# Antibody mutations against an Asp23/Gls24 family envelope stress response protein

The target was an Asp23/Gls24 family envelope stress response protein from Tissierellia.

Target sequence: MEFNNELGKVSINPVVVKTIVANVLRESYGVSGLANVSPKDGIYQLLGWDNSSKGVHVALKDNNIFIDLHIVVQYGIKISTVCENVIENVKYNVENLTGLKVKSVNVNVQGIKVEGN

Starting antibody Fv, numbered sequentially along each chain: VH: QVQLLESGGKLVKPGGSLRLSCAASGFTIDDYDMIWIRQAPGKGLEWISYILTSRGINIYADSLMGRFTISRDNAKNSLYLQMNSLRTEDTAVYYCARVPSLELSGKKISLGMDHWGQGTLVTVSS VL: DIVMTQSPLSLPVTPGEPASISCRSSQSVLDDNGLQLLEWYLQKPGQSPQLLIYLASNRYSGVPDRFSGSGSGTDFTLKISRVEAEDAGVYYCMQTVNQIRTFGGGTKVEIK

Backbone model:
């Protein structure tokens, strides 16, 4: 993906954006992990944090970033609050580290993980 | 005056895809949380998906296993359900409903699904 | 993982008589703000469900006074003081804890 800035053409690998997002989510209270949803089967798999960038979908258009997340949350948390915090933190960190505008962050809660039950 | 009208239900083969629509009138769809509920023939009600107003937050029942996607088009005042990898177990009447809510201490509190559509029948069969 | 259990499954009622429907949840539906996150719905034959009660005891607008909801924590009751023919249908309770929804299995009210 290529962008223009004041010094010329800049190329940003979507993997960099996905890695930033995965790191933000690793530190997010109430998020158990990212999920990879198979388009063919519709079955989701909870990703290990080493492999979590696959659960982040990024589109880059007209110097804007569009992010689609599939997450699994902990049982008993306030889902909307956790998701709003995720949206804010993802937007903040991606914009700061890339210098590009995040136009949207969509969060899809695909499941709830019950620990120790 | 408040009305919801589902459409798009039809016969589909297993493994197929189908998009349901829910047209809202008498209110602005972006002002309310919206929900999909289904009911298999002769069975009870089952929650499918929930979309929070003015947010990019969608919540799905675990049983869907990532096969369905809820979305909203504010310009058309409509709610959608994209259904993929359909199975015979997905045969049901699908309802959309709106959910007035109260925001309290960072949490949305449901005041009930006060208006429902008439439902649209999806049949998944060979 | 909250399980909602309704009883009875079927309830034949003579017109003019009271009716009582029980709903039990496997975990408390009480939220941090002291609200009971339980709703009641009626599905008349051939119709979409309609809201009767929200937050355990609040009647939705237009719902007749003969309907009342009560209970707390895990045990809830819907009462109809004098059943009318138009009350026939399947009654569902539903919890909204953690912004997920779980319905009870339904109670079919039949007018004798």
């Amino acid at each position: 993906m290529e962008f223009n800035n004041e010094l010329g053409k800049v190329s940003i690998n979507p993997v960099v954006v996905k890695t930033i997002v995965a790191n933000v989510l690793r530190e997010s209270y109430g998020v158990s992990g990212l999920a990879n949803v198979s388009p063919k089967d519709g079955i989701y798999q909870l990703l290990g944090w080493d492999n979590s960038s696959k659960g982040v979908h990024v589109a880059l258009k007209d110097n804007n970033i569009f992010i689609d997340l599939h997450i699994v949350v902990q049982y008993g948390i306030k889902i909307s609050t956790v998701c709003e915090n995720v949206i804010e933190n993802v937007k903040y960190n991606v914009e700061n580290l890339t210098g590009l505008k995040v136009k949207s962050v969509n969060v899809n809660v695909q499941g709830i993980k019950v620990e120790g039950n | 005056q408040v009305q919801l009208l589902e459409s798009g239900g039809k016969l589909v083969k297993p493994g197929g895809s189908l998009r349901l629509s829910c047209a809202a009138s008498g209110f602005t769809i972006d002002d309310y949380d919206m929900i999909w509920i289904r009911q298999a023939p002769g069975k009870g009600l089952e929650w499918i998906s929930y979309i929070l107003t003015s947010r990019g937050i969608n919540i799905y029942a675990d049983s869907l296993m990532g096969r369905f996607t809820i979305s909203r088009d504010n310009a058309k005042n409509s709610l959608y359900l994209q259904m993929n990898s359909l199975r015979t177990e997905d045969t049901a009447v699908y309802y959309c409903a709106r959910v007035p809510s109260l925001e309290l201490s960072g949490k949305k509190i449901s005041l009930g699904m006060d208006h429902w559509g008439q439902g649209t029948l999806v049949t998944v069969s060979s | 993982d909250i399980v909602m259990t309704q009883s009875p499954l079927s309830l034949p009622v003579t017109p003019g008589e009271p009716a009582s429907i029980s709903c039990r949840s496997s975990q408390s539906v009480l939220d941090d703000n002291g609200l009971q996150l339980l709703e009641w719905y009626l599905q008349k034959p051939g119709q979409s469900p309609q809201l009767l009660i929200y937050l355990a005891s609040n009647r939705y607008s237009g719902v007749p006074d003969r309907f009342s909801g009560s209970g707390s924590g895990t045990d809830f009751t819907l009462k109809i003081s004098r059943v009318e023919a138009e009350d026939a249908g399947v009654y569902y309770c539903m919890q909204t804890v953690n912004q997920i929804r779980t319905f009870g299995g339904g109670t079919k009210v039949e007018i004798k």

All structures and binding effects described here were computed, and none was measured.

## Heavy-chain K108->S

The first round made the mutation K108->S in CDR-H3, and computed binding went down. The lysine had only grazed target S80, yet with serine the complex could not be modelled reliably. So faint a contact did little to explain the loss, and the starting design remained the parent sequence.

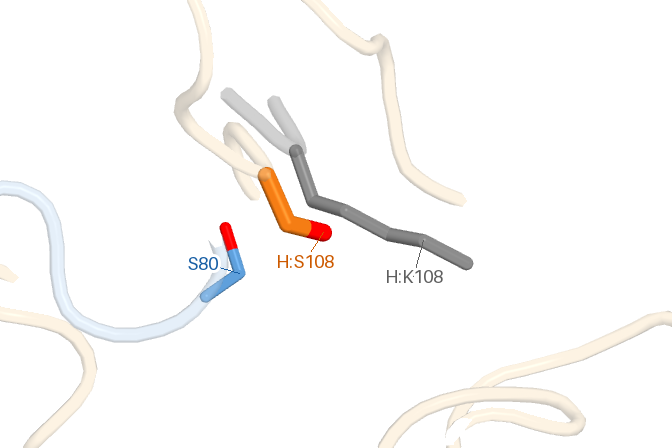
Heavy-chain K108->S beside target S80, with the old side chain gray, the new one orange and target residues blue. Here and below, any dashes link polar atoms that lie close in one sampled model; a bond that most other predictions lack is treated as absent in the text.

## Heavy-chain I59->W

Computed binding fell with I59->W in CDR-H2. The isoleucine had rested against target I79 and V109, a hydrophobic pair contributed by a helix and a strand. Tryptophan left the binding geometry uncertain, perhaps because its large, rigid ring system did not fit there.

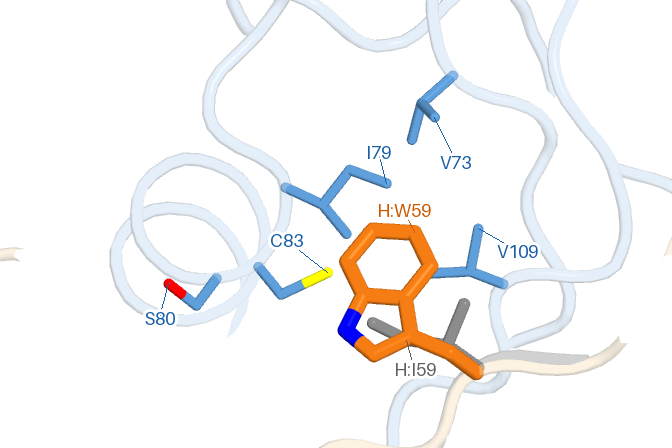
Heavy-chain I59->W, laid onto the parent sequence's pose, with target V73, I79, S80, C83 and V109.

## Heavy-chain I59->F

A smaller aromatic residue, introduced by I59->F, also lowered computed binding. No dependable arrangement emerged to replace the isoleucine's contacts with target I79 and V109. Phenylalanine is amply hydrophobic, so side-chain shape probably mattered at this site.

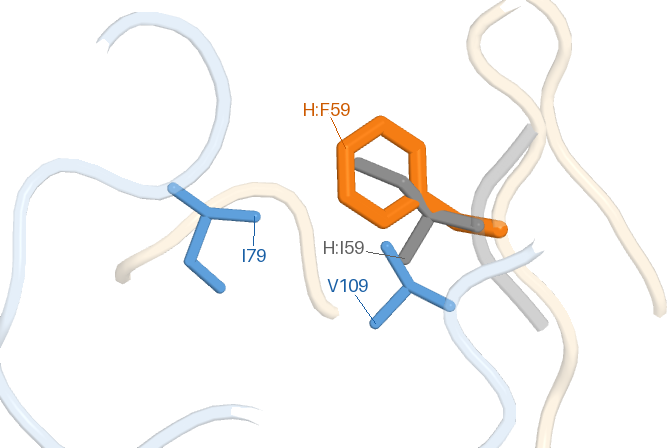
Heavy-chain I59->F with target I79 and V109.

## Heavy-chain S105->D

With S105->D in CDR-H3, computed binding stayed about level. The serine had no consistent partner, and the aspartate merely brushed target K78, forming no salt bridge despite the opposite charges. Elsewhere, heavy-chain M65 stopped resting against target I43. The mutation was not kept.

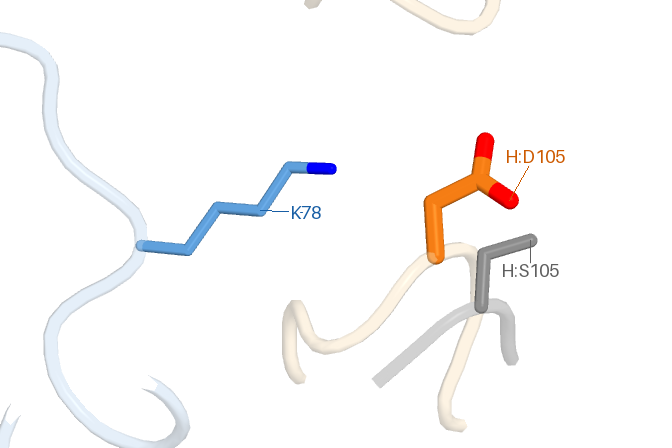
Heavy-chain S105->D with target K78.

## Heavy-chain G106->L

The CDR-H3 mutation G106->L sent computed binding down. Glycine had made marginal contact with target T81, whereas the leucine variant could not be placed with confidence. The loop may have needed glycine's backbone freedom, or lacked room for a side chain.

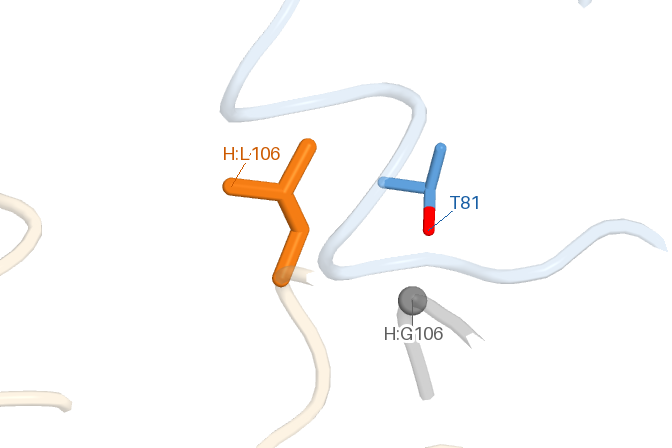
Heavy-chain G106->L with target T81.

## Heavy-chain N58->D

Computed binding declined after N58->D in CDR-H2. The asparagine had formed backbone-to-backbone hydrogen bonds with target V107 and V109, as paired strands do, and had also hydrogen-bonded to target N108. The aspartate variant gave no trustworthy model. Aspartate has nearly the same shape but exchanges a hydrogen-bond donor for a negative charge, which may have been unwelcome beside this strand.

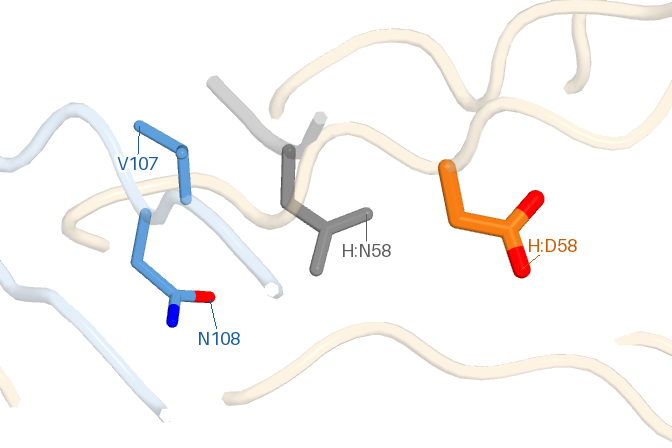
Heavy-chain N58->D, laid onto the parent sequence's pose, with target V107 and N108.

## Heavy-chain L52->N

The next round tested L52->N in CDR-H2, and computed binding dropped. Leucine had lightly touched target S80, and the asparagine variant's position on the target was unresolved. A hydrophobic residue may have helped support the loop, although the contacts alone did not establish this.

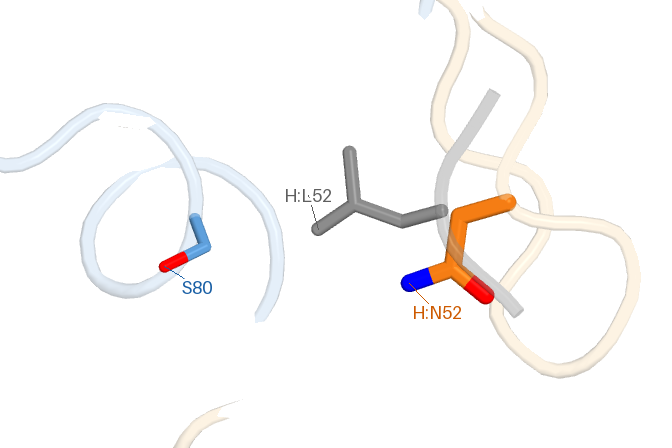
Heavy-chain L52->N with target S80.

## Heavy-chain K108->A

K108->A in CDR-H3 brought computed binding down. As with serine, removing the lysine that grazed target S80 left no reliable complex. Since both a polar and a nonpolar small residue fared worse, the lysine's length or charge probably contributed something that its contacts did not reveal.

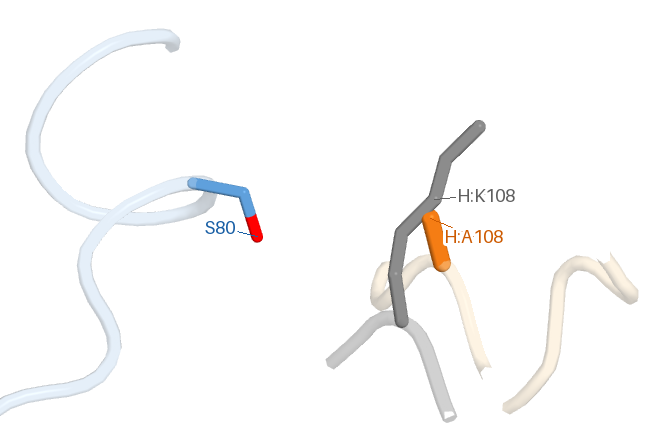
Heavy-chain K108->A with target S80.

## Heavy-chain R55->W

Computed binding went down on introducing R55->W in CDR-H2. The arginine had lain against E84 on the target helix and formed a salt bridge with it. Tryptophan cannot pair charges, and its variant had no well-defined placement. Either the missing charge or the bulky ring could have been responsible.

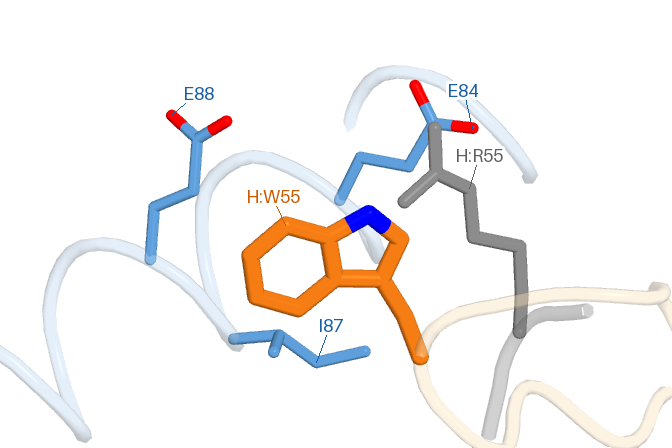
Heavy-chain R55->W with target E84, I87 and E88.

## Heavy-chain I57->L

The conservative CDR-H2 mutation I57->L reduced computed binding. Isoleucine had nestled against C83, E84 and I87 on the target helix, while leucine left the docking in doubt. The two residues differ only in where they branch, which suggested a close steric fit or a role for isoleucine's preference for an extended backbone.

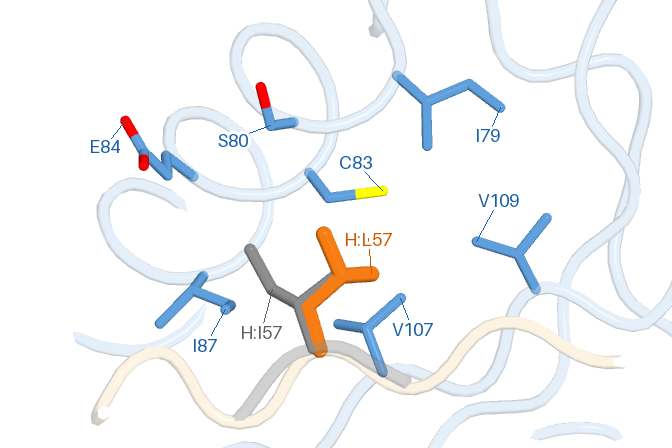
Heavy-chain I57->L with target I79, S80, C83, E84, I87, V107 and V109.

## Light-chain Q99->E

With Q99->E in CDR-L3, computed binding went up. The glutamine had lain against target S80, hydrogen-bonding to it and to the backbone of target I79 and S80. Glutamate preserved these interactions, added close contact with target K78 and I79, and formed a salt bridge with K78.

The gain plausibly came from adding a complementary charge without changing shape. A carboxylate is also well suited to accepting hydrogen bonds from backbone amides near the start of a helix. This variant became the parent sequence.

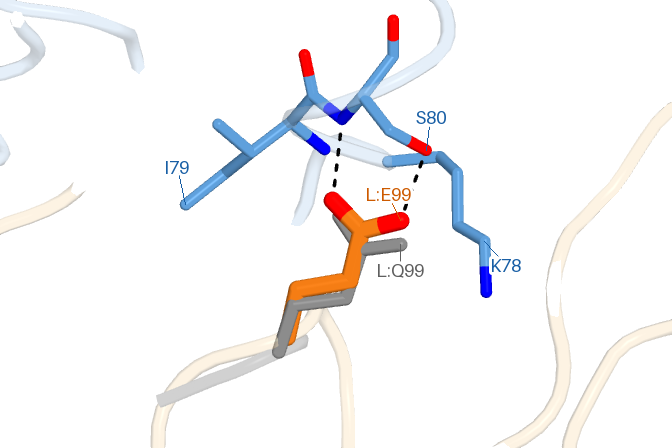
Light-chain Q99->E with target K78, I79 and S80.

## Light-chain L37->Y

Computed binding rose when L37->Y was added in CDR-L1. Leucine had made no persistent contact, and the longer tyrosine just reached target K78, while heavy-chain K107 ceased to lie against that residue. The surroundings of K78 may have become more favorable, but these small shifts did not clearly account for the gain. The mutation joined light-chain Q99->E in the parent sequence.

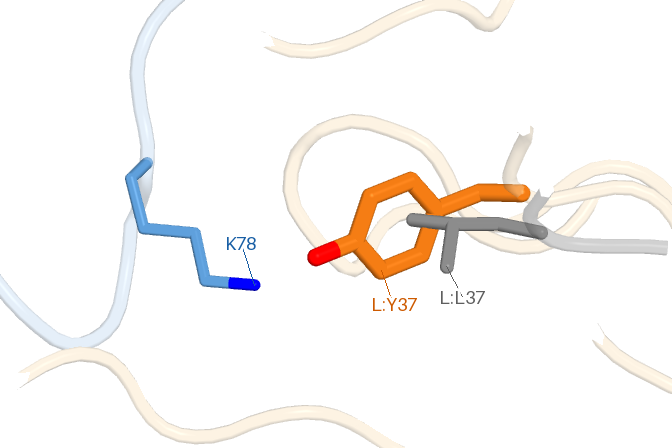
Light-chain L37->Y with target K78.

## Heavy-chain I59->L

I59->L in CDR-H2 took computed binding down and was discarded. Leucine retained the isoleucine's contacts with target I79 and V109. Elsewhere, heavy-chain M65 gained a backbone-to-backbone hydrogen bond with target Y44, and heavy-chain K108 lost a backbone hydrogen bond to target K78. Together with the aromatic variants, this suggested that the site preferred isoleucine's particular shape, even over an isomer touching the same residues.

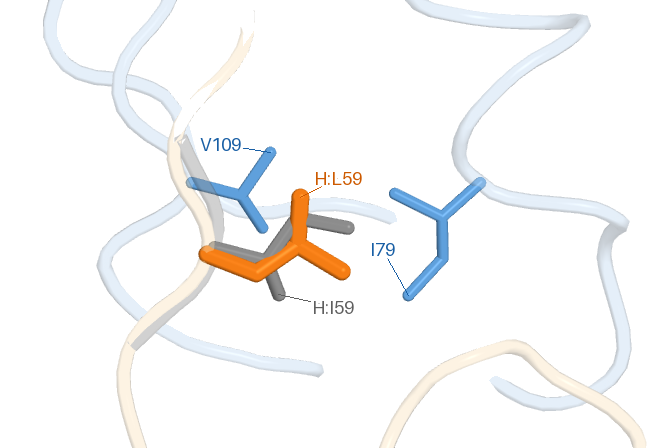
Heavy-chain I59->L with target I79 and V109.

## Light-chain N98->S

The CDR-L3 mutation N98->S lowered computed binding, so the parent sequence was unchanged. Asparagine had rested against G76 and I77 in a target loop, whereas serine contacted target I79 instead. Heavy-chain D62 also lost its contact with target G111. The shorter side chain may have been unable to hold the target loop in the same way.

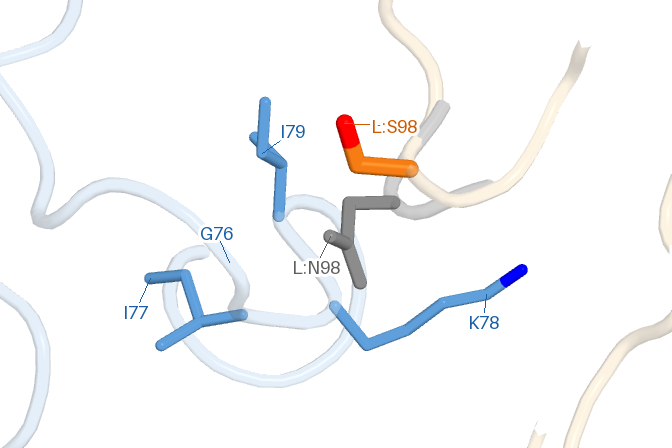
Light-chain N98->S with target G76, I77, K78 and I79.

## Heavy-chain S110->K

Computed binding went up sharply with S110->K in CDR-H3, and the mutation was kept. Neither serine nor lysine had a steady contact with the target, and heavy-chain K108 lost its backbone hydrogen bond to target K78. The contacts therefore did not explain the gain, although an indirect effect on loop conformation or overall charge was possible. The same hydrogen bond had disappeared with heavy-chain I59->L, so its loss was a poor guide to outcome.

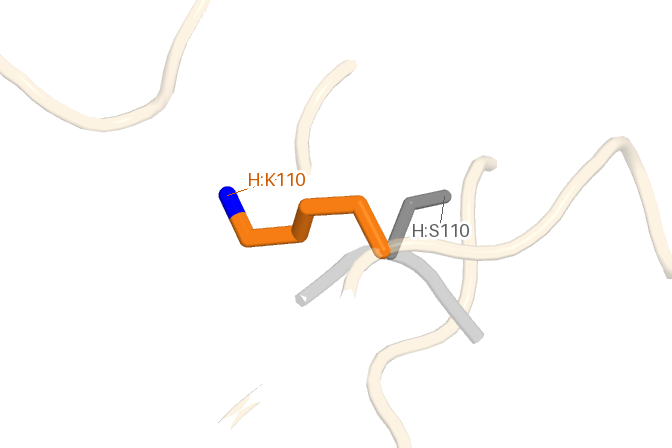
Heavy-chain S110->K, with no target residue close enough to be drawn.

## Light-chain Q99->E/L37->Y with heavy-chain S110->K

The best design combined these three mutations. Its computed binding was far above that of the starting design, and its interface was predicted with confidence.

Final sequence: VH: QVQLLESGGKLVKPGGSLRLSCAASGFTIDDYDMIWIRQAPGKGLEWISYILTSRGINIYADSLMGRFTISRDNAKNSLYLQMNSLRTEDTAVYYCARVPSLELSGKKIKLGMDHWGQGTLVTVSS VL: DIVMTQSPLSLPVTPGEPASISCRSSQSVLDDNGLQYLEWYLQKPGQSPQLLIYLASNRYSGVPDRFSGSGSGTDFTLKISRVEAEDAGVYYCMQTVNEIRTFGGGTKVEIK

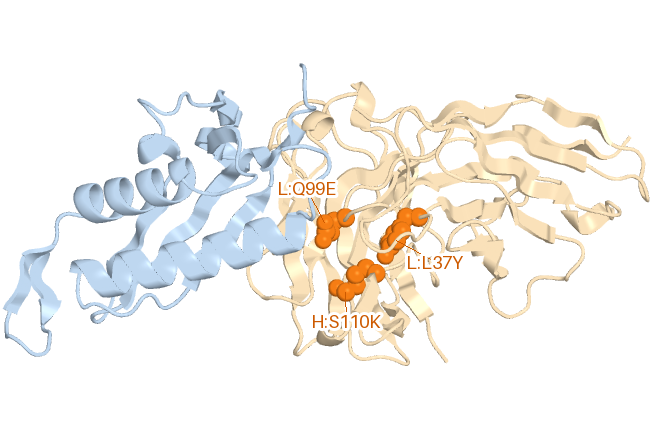
The whole final complex, with the target pale blue, the antibody pale orange and the side chains that differ from the start as orange spheres.

## What the predictions favored against this target

The predictions favored an antibody that paired with the target's V107–V109 strand while covering the neighboring helix. Heavy-chain G56, N58 and Y60 supplied the backbone pairing, and position 58, which also hydrogen-bonded to target N108, did better as a neutral amide than as an acid. Isoleucine was preferred at heavy-chain 57, against target C83 and I87, and at heavy-chain 59, against target I79 and V109.

In the light chain, the preferred residues were glutamate at 99, asparagine at 98 and tyrosine at 37. In the final model, E99 still hydrogen-bonded to target I79 and S80, although its salt bridge with K78 was no longer evident. Light-chain I100 lay against target I79 and I112, and light-chain I2 and Q27 against target Y75.

Lysine was favored at heavy-chain 108 and 110, for reasons the contacts left open. Arginine outperformed tryptophan at heavy-chain 55, though in the final model it was heavy-chain S54 that hydrogen-bonded to target E84. The predictions argued against leucine at heavy-chain 57, 59 or 106, aromatic rings at 59, asparagine at 52 and small residues at 108, as well as serine at light-chain 98.